# Substitutions in a minibinder against a periplasmic divalent cation tolerance protein

The surface that the binder covered combined a strand region bearing aromatic and acidic side chains, a largely polar helix with the loop leading into it, and a second helix that ran out into a loop of histidine, proline, tyrosine and glutamate. It belonged to a periplasmic divalent cation tolerance protein from Alphaproteobacteria.

Target sequence: MTGLIEVEVTCPDEESARQIARAALDARLVACANILPGVESLFHWQGQIDSETEVLLRMKAPDARFDRLCTVIAAHHPYELPAITALPLAAIGPGVADWVATECQDANT

Starting minibinder, 66 residues: SRQLLEEILQTPKGQRFRDIIETLEGQVAAFRAAGDEEGARKKARLLEGHRERFARYVAEELRKRQ

Predicted complex (target, then binder):
Amino acid sequence: MTGLIEVEVTCPDEESARQIARAALDARLVACANILPGVESLFHWQGQIDSETEVLLRMKAPDARFDRLCTVIAAHHPYELPAITALPLAAIGPGVADWVATECQDANT
Amino acid sequence: SRQLLEEILQTPKGQRFRDIIETLEGQVAAFRAAGDEEGARKKARLLEGHRERFARYVAEELRKRQ
Repeated sequence: MTGLIEVEVTCPDEESARQIARAALDARLVACANILPGVESLFHWQGQIDSETEVLLRMKAPDARFDRLCTVIAAHHPYELPAITALPLAAIGPGVADWVATECQDANT
Repeated sequence: SRQLLEEILQTPKGQRFRDIIETLEGQVAAFRAAGDEEGARKKARLLEGHRERFARYVAEELRKRQ
């Protein structure tokens, strides 16, 4: 196990994704964030299947930071129940683990 | 037109807009209560953007129903 995760959450717009990413980076909980616009989301809502165009936010983090990261995301996210998920990174390129550890050090590792 | 507005506000999408706006209003208040005025201003800007998107949604739905 690499001890690293890719955290994903969908946002209603790019600016909300940017504010969440900035908060997570400022808190040293993630090493980077990718903001992918143009996601078509289909979801159950109030007894219906509905759709929206959303923005996918992806962030690389140590797995130990997930709970704190969820707290920061929820504090900045416009949804009452943001769909925060994490995927373990099974393999990573050379130097990435050291980079993530270095950038997330101020999160009181 | 008042009756039409209330119908639009009761749609699932209208309710989602209201839920988002209420959540952001609470977040602005929370940042201000914590003394984080910079955070509150950033959140207020986001709130205004969502209010504008909601206003556009309502205007479009009124046009469809008239």

On the binder's helix 2, R16 lay against the target's strands, while I20, T23, L24, Q27 and F31 followed the target stretch from A75 to Y79. On helix 3, K43 reached target H76, and K42, L46, H50 and R53 met the target stretch from P12 to Q19.

Each trial made substitutions in the incumbent, the best design so far, and was compared with it. All structures, gains, losses and neutral effects described here were computational estimates rather than measurements.

## Trial 1: Q15H+L46S

The predicted outcome of Q15H+L46S was a loss of target engagement. Binder Q15 had hydrogen-bonded to target Q46, and binder L46 had rested on target E15, S16 and Q19. The variant could not be placed reliably. Serine probably left much of leucine's footprint uncovered, although the two effects were not separated. The starting design remained the incumbent.

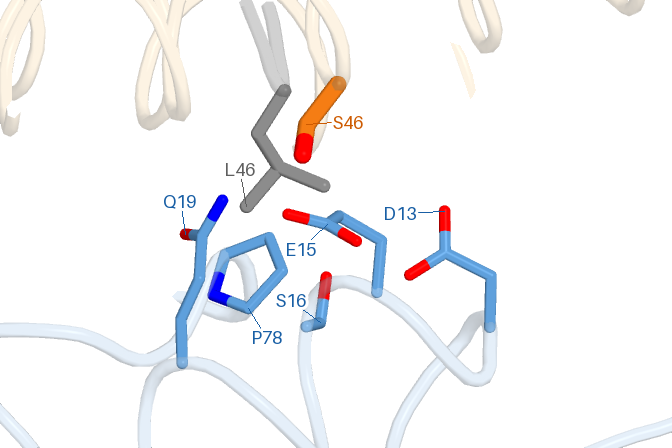
L46S near target D13, E15, S16, Q19 and P78, with the old side chain in gray, the new one in orange and target residues in blue. These views use one predicted model apiece and draw its polar contacts as dashes; the text counts only contacts that most of the models share.

## Trial 2: K43H

Against the incumbent, K43H was computed to be far worse. Lysine had donated a hydrogen bond to the backbone of target H76, and with histidine no dependable binding geometry emerged. A short, rigid, polar ring may have fitted this site less well than a flexible chain. K43H was dropped.

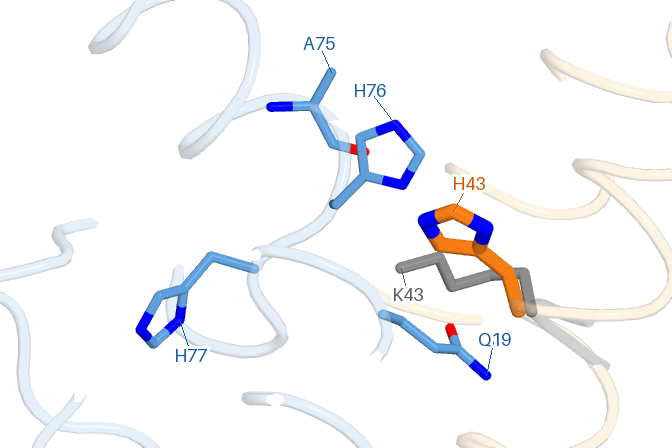
K43H, laid onto the incumbent's pose, beside target Q19, A75, H76 and H77.

## Trial 3: H50Q

On this prediction, H50Q made binding much weaker. The binder's histidine had both leaned on target P12 and hydrogen-bonded to target D13. Glutamine offered a donor but no ring to set against proline, which may have mattered in this background, though the variant's placement was too uncertain to tell. The incumbent was unchanged.

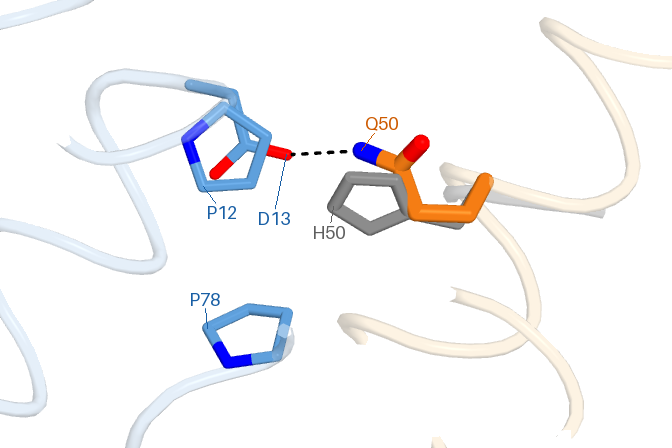
H50Q with target P12, D13 and P78.

## Trial 4: I20W

Relative to the incumbent, I20W gave a far poorer predicted binder. I20, on helix 2, had sat against the ring of target Y79. No trustworthy complex was obtained, but the much larger indole plausibly crowded a spot where the helix already lay close to the target. Isoleucine stayed.

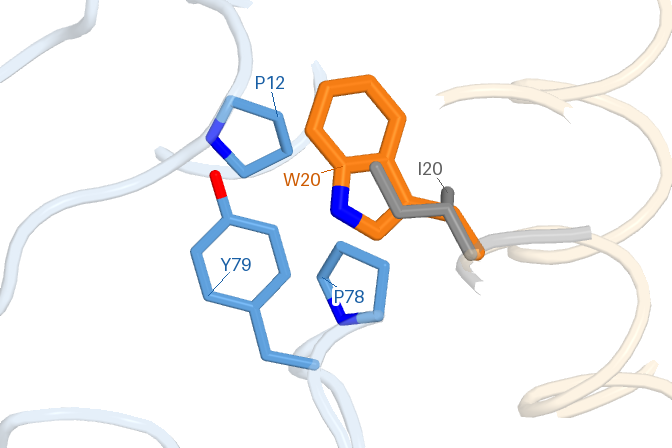
I20W with target P12, P78 and Y79.

## Trial 5: K13L+K43T

The modelled result of K13L+K43T was a large loss of engagement. Binder K13 had only grazed target E52, while binder K43 had bonded to the backbone of target H76. The pair removed positive charge facing an acidic surface, and threonine was probably too short to replace lysine's contact. Without a reliable structure, neither explanation could be checked. Both substitutions were discarded.

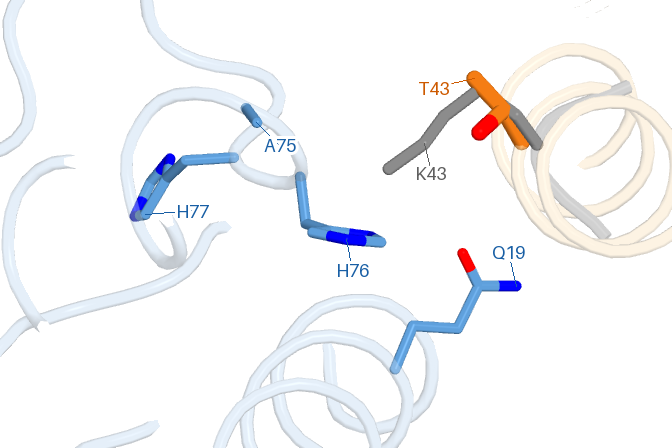
K43T, superimposed on the incumbent's pose, near target Q19, A75, H76 and H77.

## Trial 6: Q27D+R45S

Set against the incumbent, Q27D+R45S was predicted to be far worse. Binder Q27 had hydrogen-bonded to the backbone of target A75 and H77 and touched H76, whereas R45 on helix 3 had no lasting contact. The variant's position was unresolved. Aspartate, shorter and unable to donate a hydrogen bond, would suit backbone carbonyls poorly, though an indirect cost of R45S remained possible. Neither was kept.

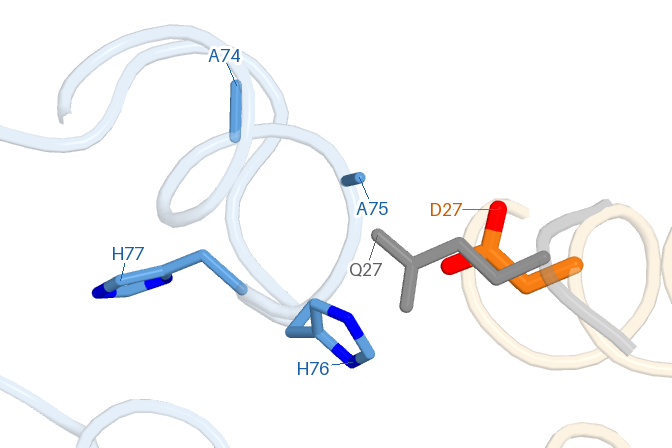
Q27D with target A74, A75, H76 and H77.

## Trial 7: Q27K

Q27K was predicted to make binding much stronger. Where glutamine had bonded to the backbone of target A75 and H77, lysine bonded to that of A74 and H77, and its packing moved from target H76 to A75 and H77. Elsewhere, binder K42 settled against target Q19, and binder R53 lost its salt bridge to target D13.

Target A74 lay near the C-terminal end of a helix, where exposed carbonyls generally welcome a positive charge. Lysine's reach and charge probably let it cap that end. Q27K was carried forward in the new incumbent.

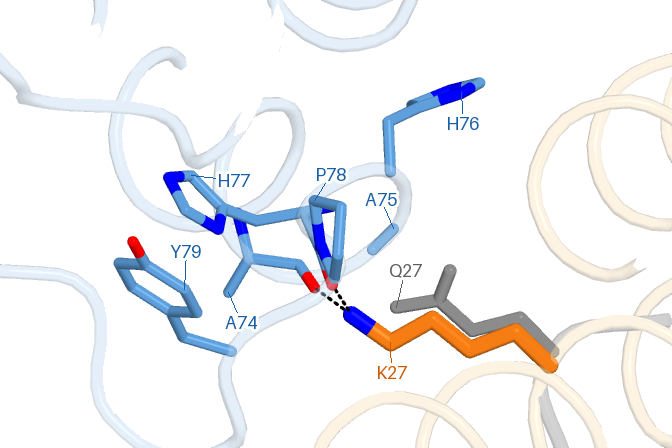
Q27K with target A74, A75, H76, H77, P78 and Y79.

## Trial 8: R16Y+K42I

Compared with the new incumbent, R16Y+K42I made a far poorer binder in the prediction. Binder R16 had lain across target F43, W45 and E52 and formed salt bridges with D50 and E52, while binder K42 had contacted target Q19. The variant found no convincing orientation. Tyrosine could not supply the salt bridges, a likely cost, and a β-branched isoleucine may also have suited helix 3 poorly. The pair was rejected.

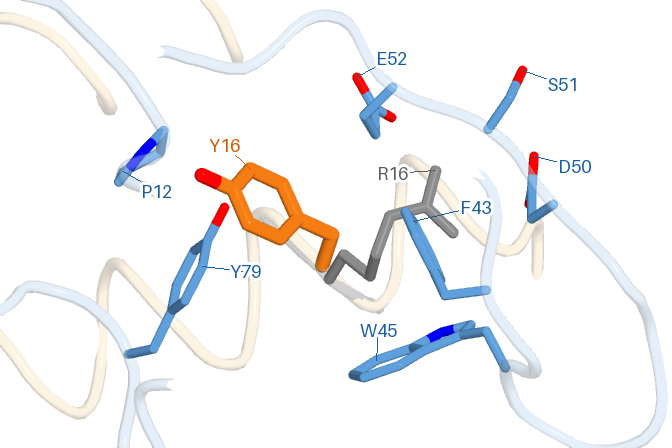
R16Y, laid onto the incumbent's pose, among target F43, W45, D50, E52 and Y79.

## Trial 9: K13Q+R53V

For engagement of the target, the computed outcome of K13Q+R53V was a large loss. Binder K13 had been at the fringe of target E52, and binder R53 had hydrogen-bonded to the backbone of target P12. Valine's side chain could not make that bond, and both substitutions removed positive charge near target carboxylates. These were plausible causes only, since the new contacts were undetermined. The incumbent stood.

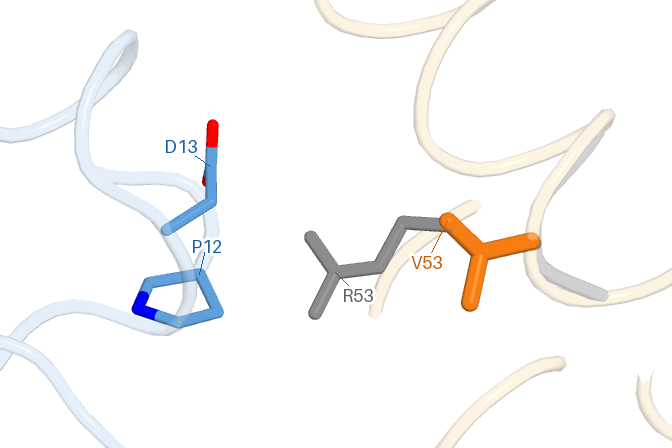
R53V, overlaid on the incumbent's pose, beside target P12 and D13.

## Trial 10: R16I+L46M

In the computed comparison with the incumbent, R16I+L46M came out far worse. Isoleucine had neither the length nor the charge with which binder R16 had reached target D50 and E52. Methionine was a milder replacement for the leucine facing target E15, S16 and Q19, but its share was unknown, and no dependable complex was available to inspect. Neither substitution was retained.

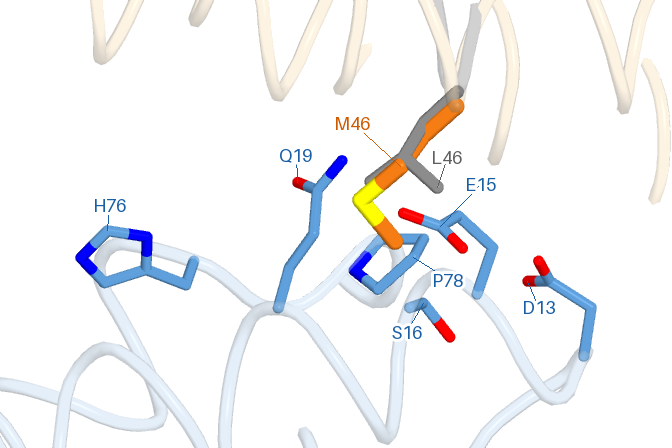
L46M, laid onto the incumbent's pose, near target D13, E15, S16, Q19, H76 and P78.

## Trial 11: L46Y

On this prediction, L46Y weakened binding greatly. Leucine had fitted against the target helix at E15, S16 and Q19, whereas the tyrosine variant had no well-defined placement. Its long, rigid ring may have been hard to accommodate between the two helices. Leucine was kept.

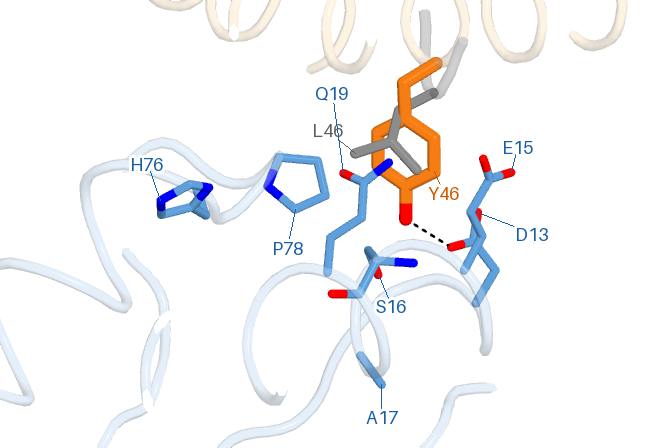
L46Y with target D13, E15, S16, A17, Q19, H76 and P78.

## Trial 12: G39N+H50Q

Relative to the incumbent, G39N+H50Q gave a better predicted binder. On helix 3, G39 had made no persistent contact, and N39 brushed target H76. Binder Q50 preserved the hydrogen bond to target D13 but gave up histidine's packing on target P12. Elsewhere, binder K13 gained packing against target E52, and the binder's own P12 lost a backbone hydrogen bond to target W45.

H50Q alone had fared far worse in trial 3, so its effect apparently depended on context, which now included K27 and N39. Replacing glycine may have steadied the helix, but the contacts did not clearly explain the gain. Both substitutions joined the incumbent.

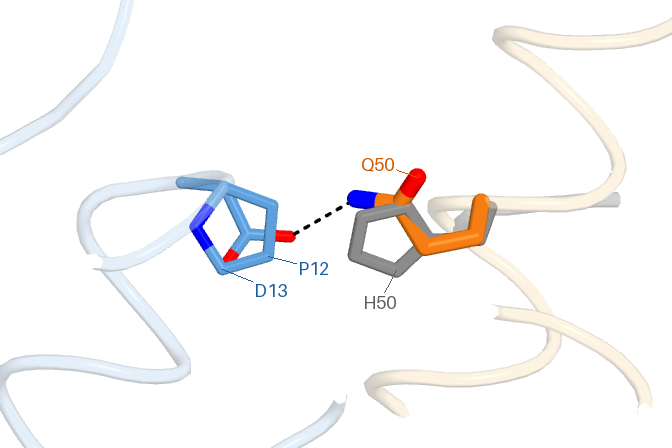
H50Q with target P12 and D13.

## Trial 13: I20W+Q50N

The predicted effect of I20W+Q50N on engagement was a large loss. Tryptophan again replaced the compact side chain lying on target Y79, and asparagine shortened the amide that had reached target D13. The binding geometry was uncertain. Crowding by tryptophan would agree with trial 4, leaving the effect of Q50N unknown. The pair was dropped.

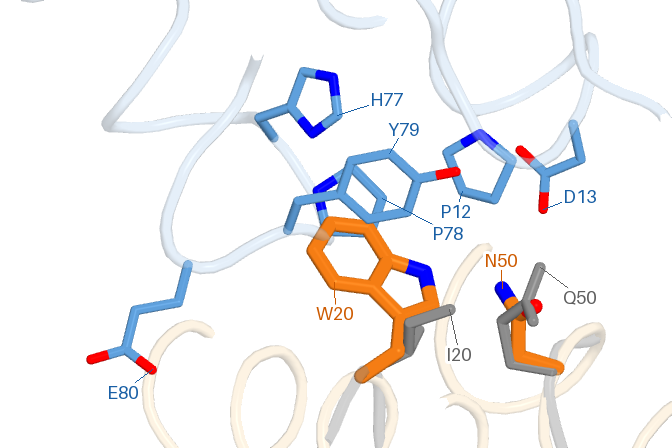
I20W+Q50N, superimposed on the incumbent's pose, with target P12, D13, H77, P78, Y79 and E80.

## Trial 14: R16Q+L46Y

Against the incumbent, R16Q+L46Y was computed to be far worse. Binder Q16 merely skimmed target E52 and Y79, losing arginine's packing on F43 and W45 and its salt bridges to D50 and E52. Nearby, binder K13 lost its hold on target E52, as did binder Q15 on target Q46.

Binder Y46 kept contact with target E15 and S16, left Q19, and added packing on D13 and P78 and a hydrogen bond to D13. These new contacts apparently could not offset the loosening along the strands, and L46Y had already fared badly alone. Neither substitution advanced.

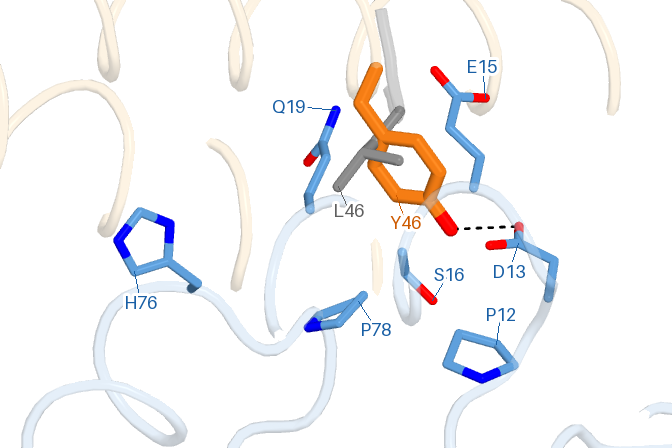
L46Y with target P12, D13, E15, S16, Q19, H76 and P78.

## Trial 15: Q15L

Q15L was expected to leave binding about the same. The hydrogen bond from binder Q15 to target Q46 gave way to glancing contact with W45 and Q46, and binder R16 lost its packing on target D50. The bond therefore seemed to contribute little, as is common for polar contacts that compete with water. The incumbent kept Q15.

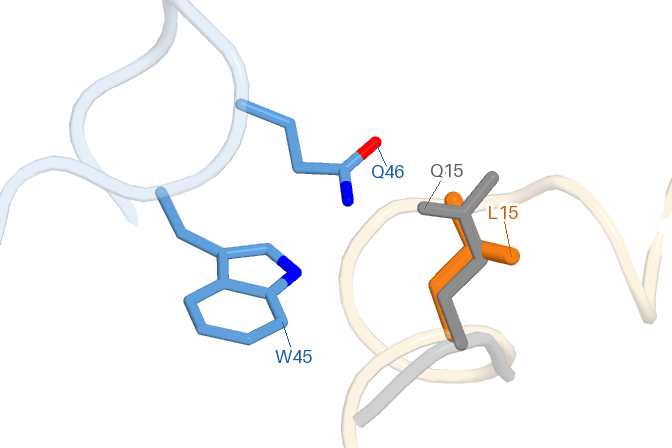
Q15L with target W45 and Q46.

## Trial 16: P12V+K42L

Compared with the incumbent, P12V+K42L produced a far poorer modelled binder. On helix 2, V12 packed against target W45 and D50, which proline had only brushed. On helix 3, L42 lay on target A75 and H76, abandoning lysine's contacts with Q19.

The whole binder shifted. Its K27 gained a salt bridge to target E80, but its R16 lost packing on target D50 and E52, and its T23 left target P78. The new hydrophobic contacts may have drawn it out of a more favorable alignment. Both substitutions were discarded.

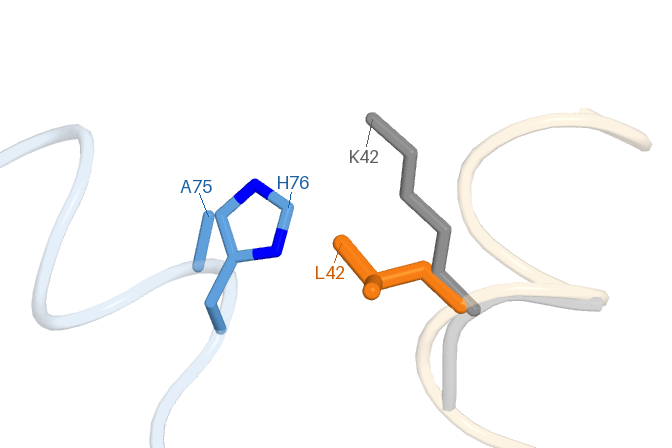
K42L beside target A75 and H76, with the old binder laid onto the new pose.

## Trial 17: E22R+K43L

The predicted outcome of E22R+K43L was improved engagement. Binder K43 had by then been hydrogen-bonding to target Q19 and H76 and resting on H76, and leucine retained only the packing. Position 22, on helix 2, made no stable contact before or after. Binder T23 gained packing on target Y79 and E80, and binder K27 bonded to the backbone of target Y79, although K27 and R16 both lost some packing.

Leucine may have offered target H76 a suitable nonpolar surface, while E22R may have improved long-range attraction to the acidic site. Neither could be credited alone, and both were carried forward.

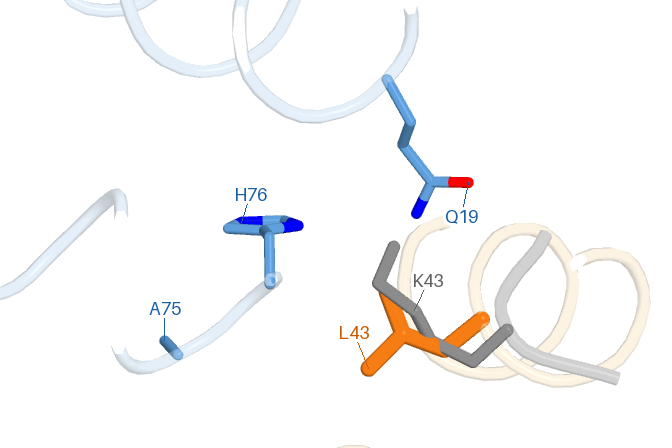
K43L with target Q19, A75 and H76.

## Trial 18: L24R+K42M

Set against the incumbent, L24R+K42M was predicted to be far worse. Binder L24 had covered target P78, and binder K42 had lain along target Q19. The variant could not be positioned with confidence. Arginine probably put a bulky, charged group into a nonpolar contact, though the loss of lysine may also have counted. The pair was rejected.

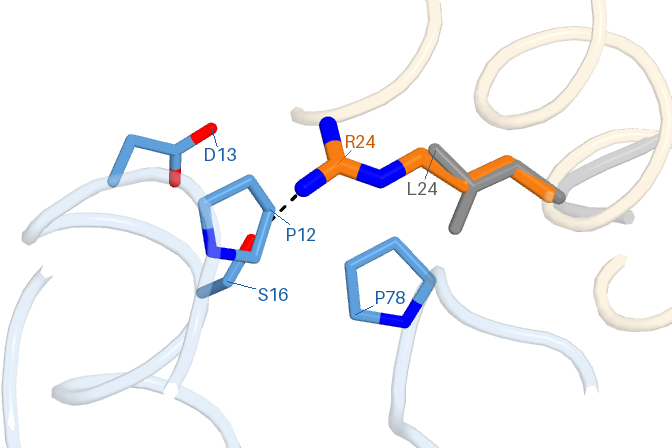
L24R with target P12, D13, S16 and P78.

## The resulting design: E22R+Q27K+G39N+K43L+H50Q

The best design overall came from trial 17. It was predicted to be far better than the start, and its interface was modelled with confidence.

Final sequence: SRQLLEEILQTPKGQRFRDIIRTLEGKVAAFRAAGDEENARKLARLLEGQRERFARYVAEELRKRQ

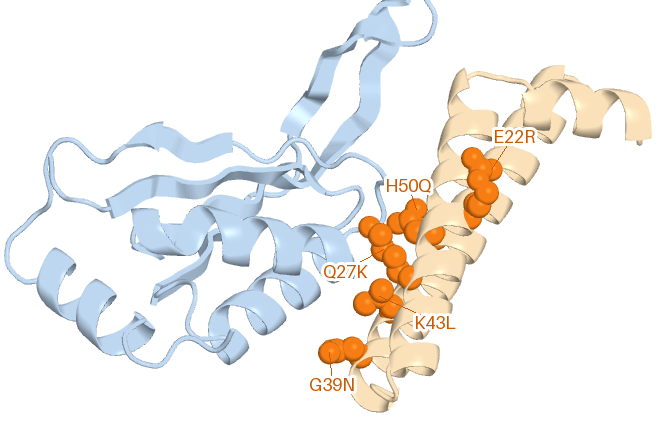
The whole final complex, with the target in pale blue, the binder in pale orange and the side chains that differ from the start as orange spheres.

## What the predictions favored

On helix 2, the predictions favored long, positive side chains at binder positions 16 and 27. R16 combined packing on target F43 and W45 with salt bridges to D50 and E52, supported by binder K13 at target E52. Every variant lacking R16 fared far worse, though each carried a second substitution. K27 bonded to the backbone of target A74, H77 and Y79, and came from the only substitution that brought a gain by itself. Between them, the modestly sized I20, T23 and L24 covered target P78 and Y79. Binder position 15 accepted either glutamine or leucine.

On helix 3, the favored design kept L46 against target E15, S16 and Q19, and its K42 against target Q19. Binder N39 and L43 joined F31 of helix 2 around target H76, while the donors Q50 and R53 met target D13 and the backbone of target P12. N39, L43 and Q50 were favored only in combinations, and Q50 was costly alone in the starting design.

The predictions argued against large aromatics at binder positions 20 and 46 and histidine at 43. Less directly, paired substitutions cautioned against aspartate at 27, arginine at 24, serine at 46, threonine at 43, hydrophobic replacements for K42, and removing the positive charges that faced the target's acidic residues.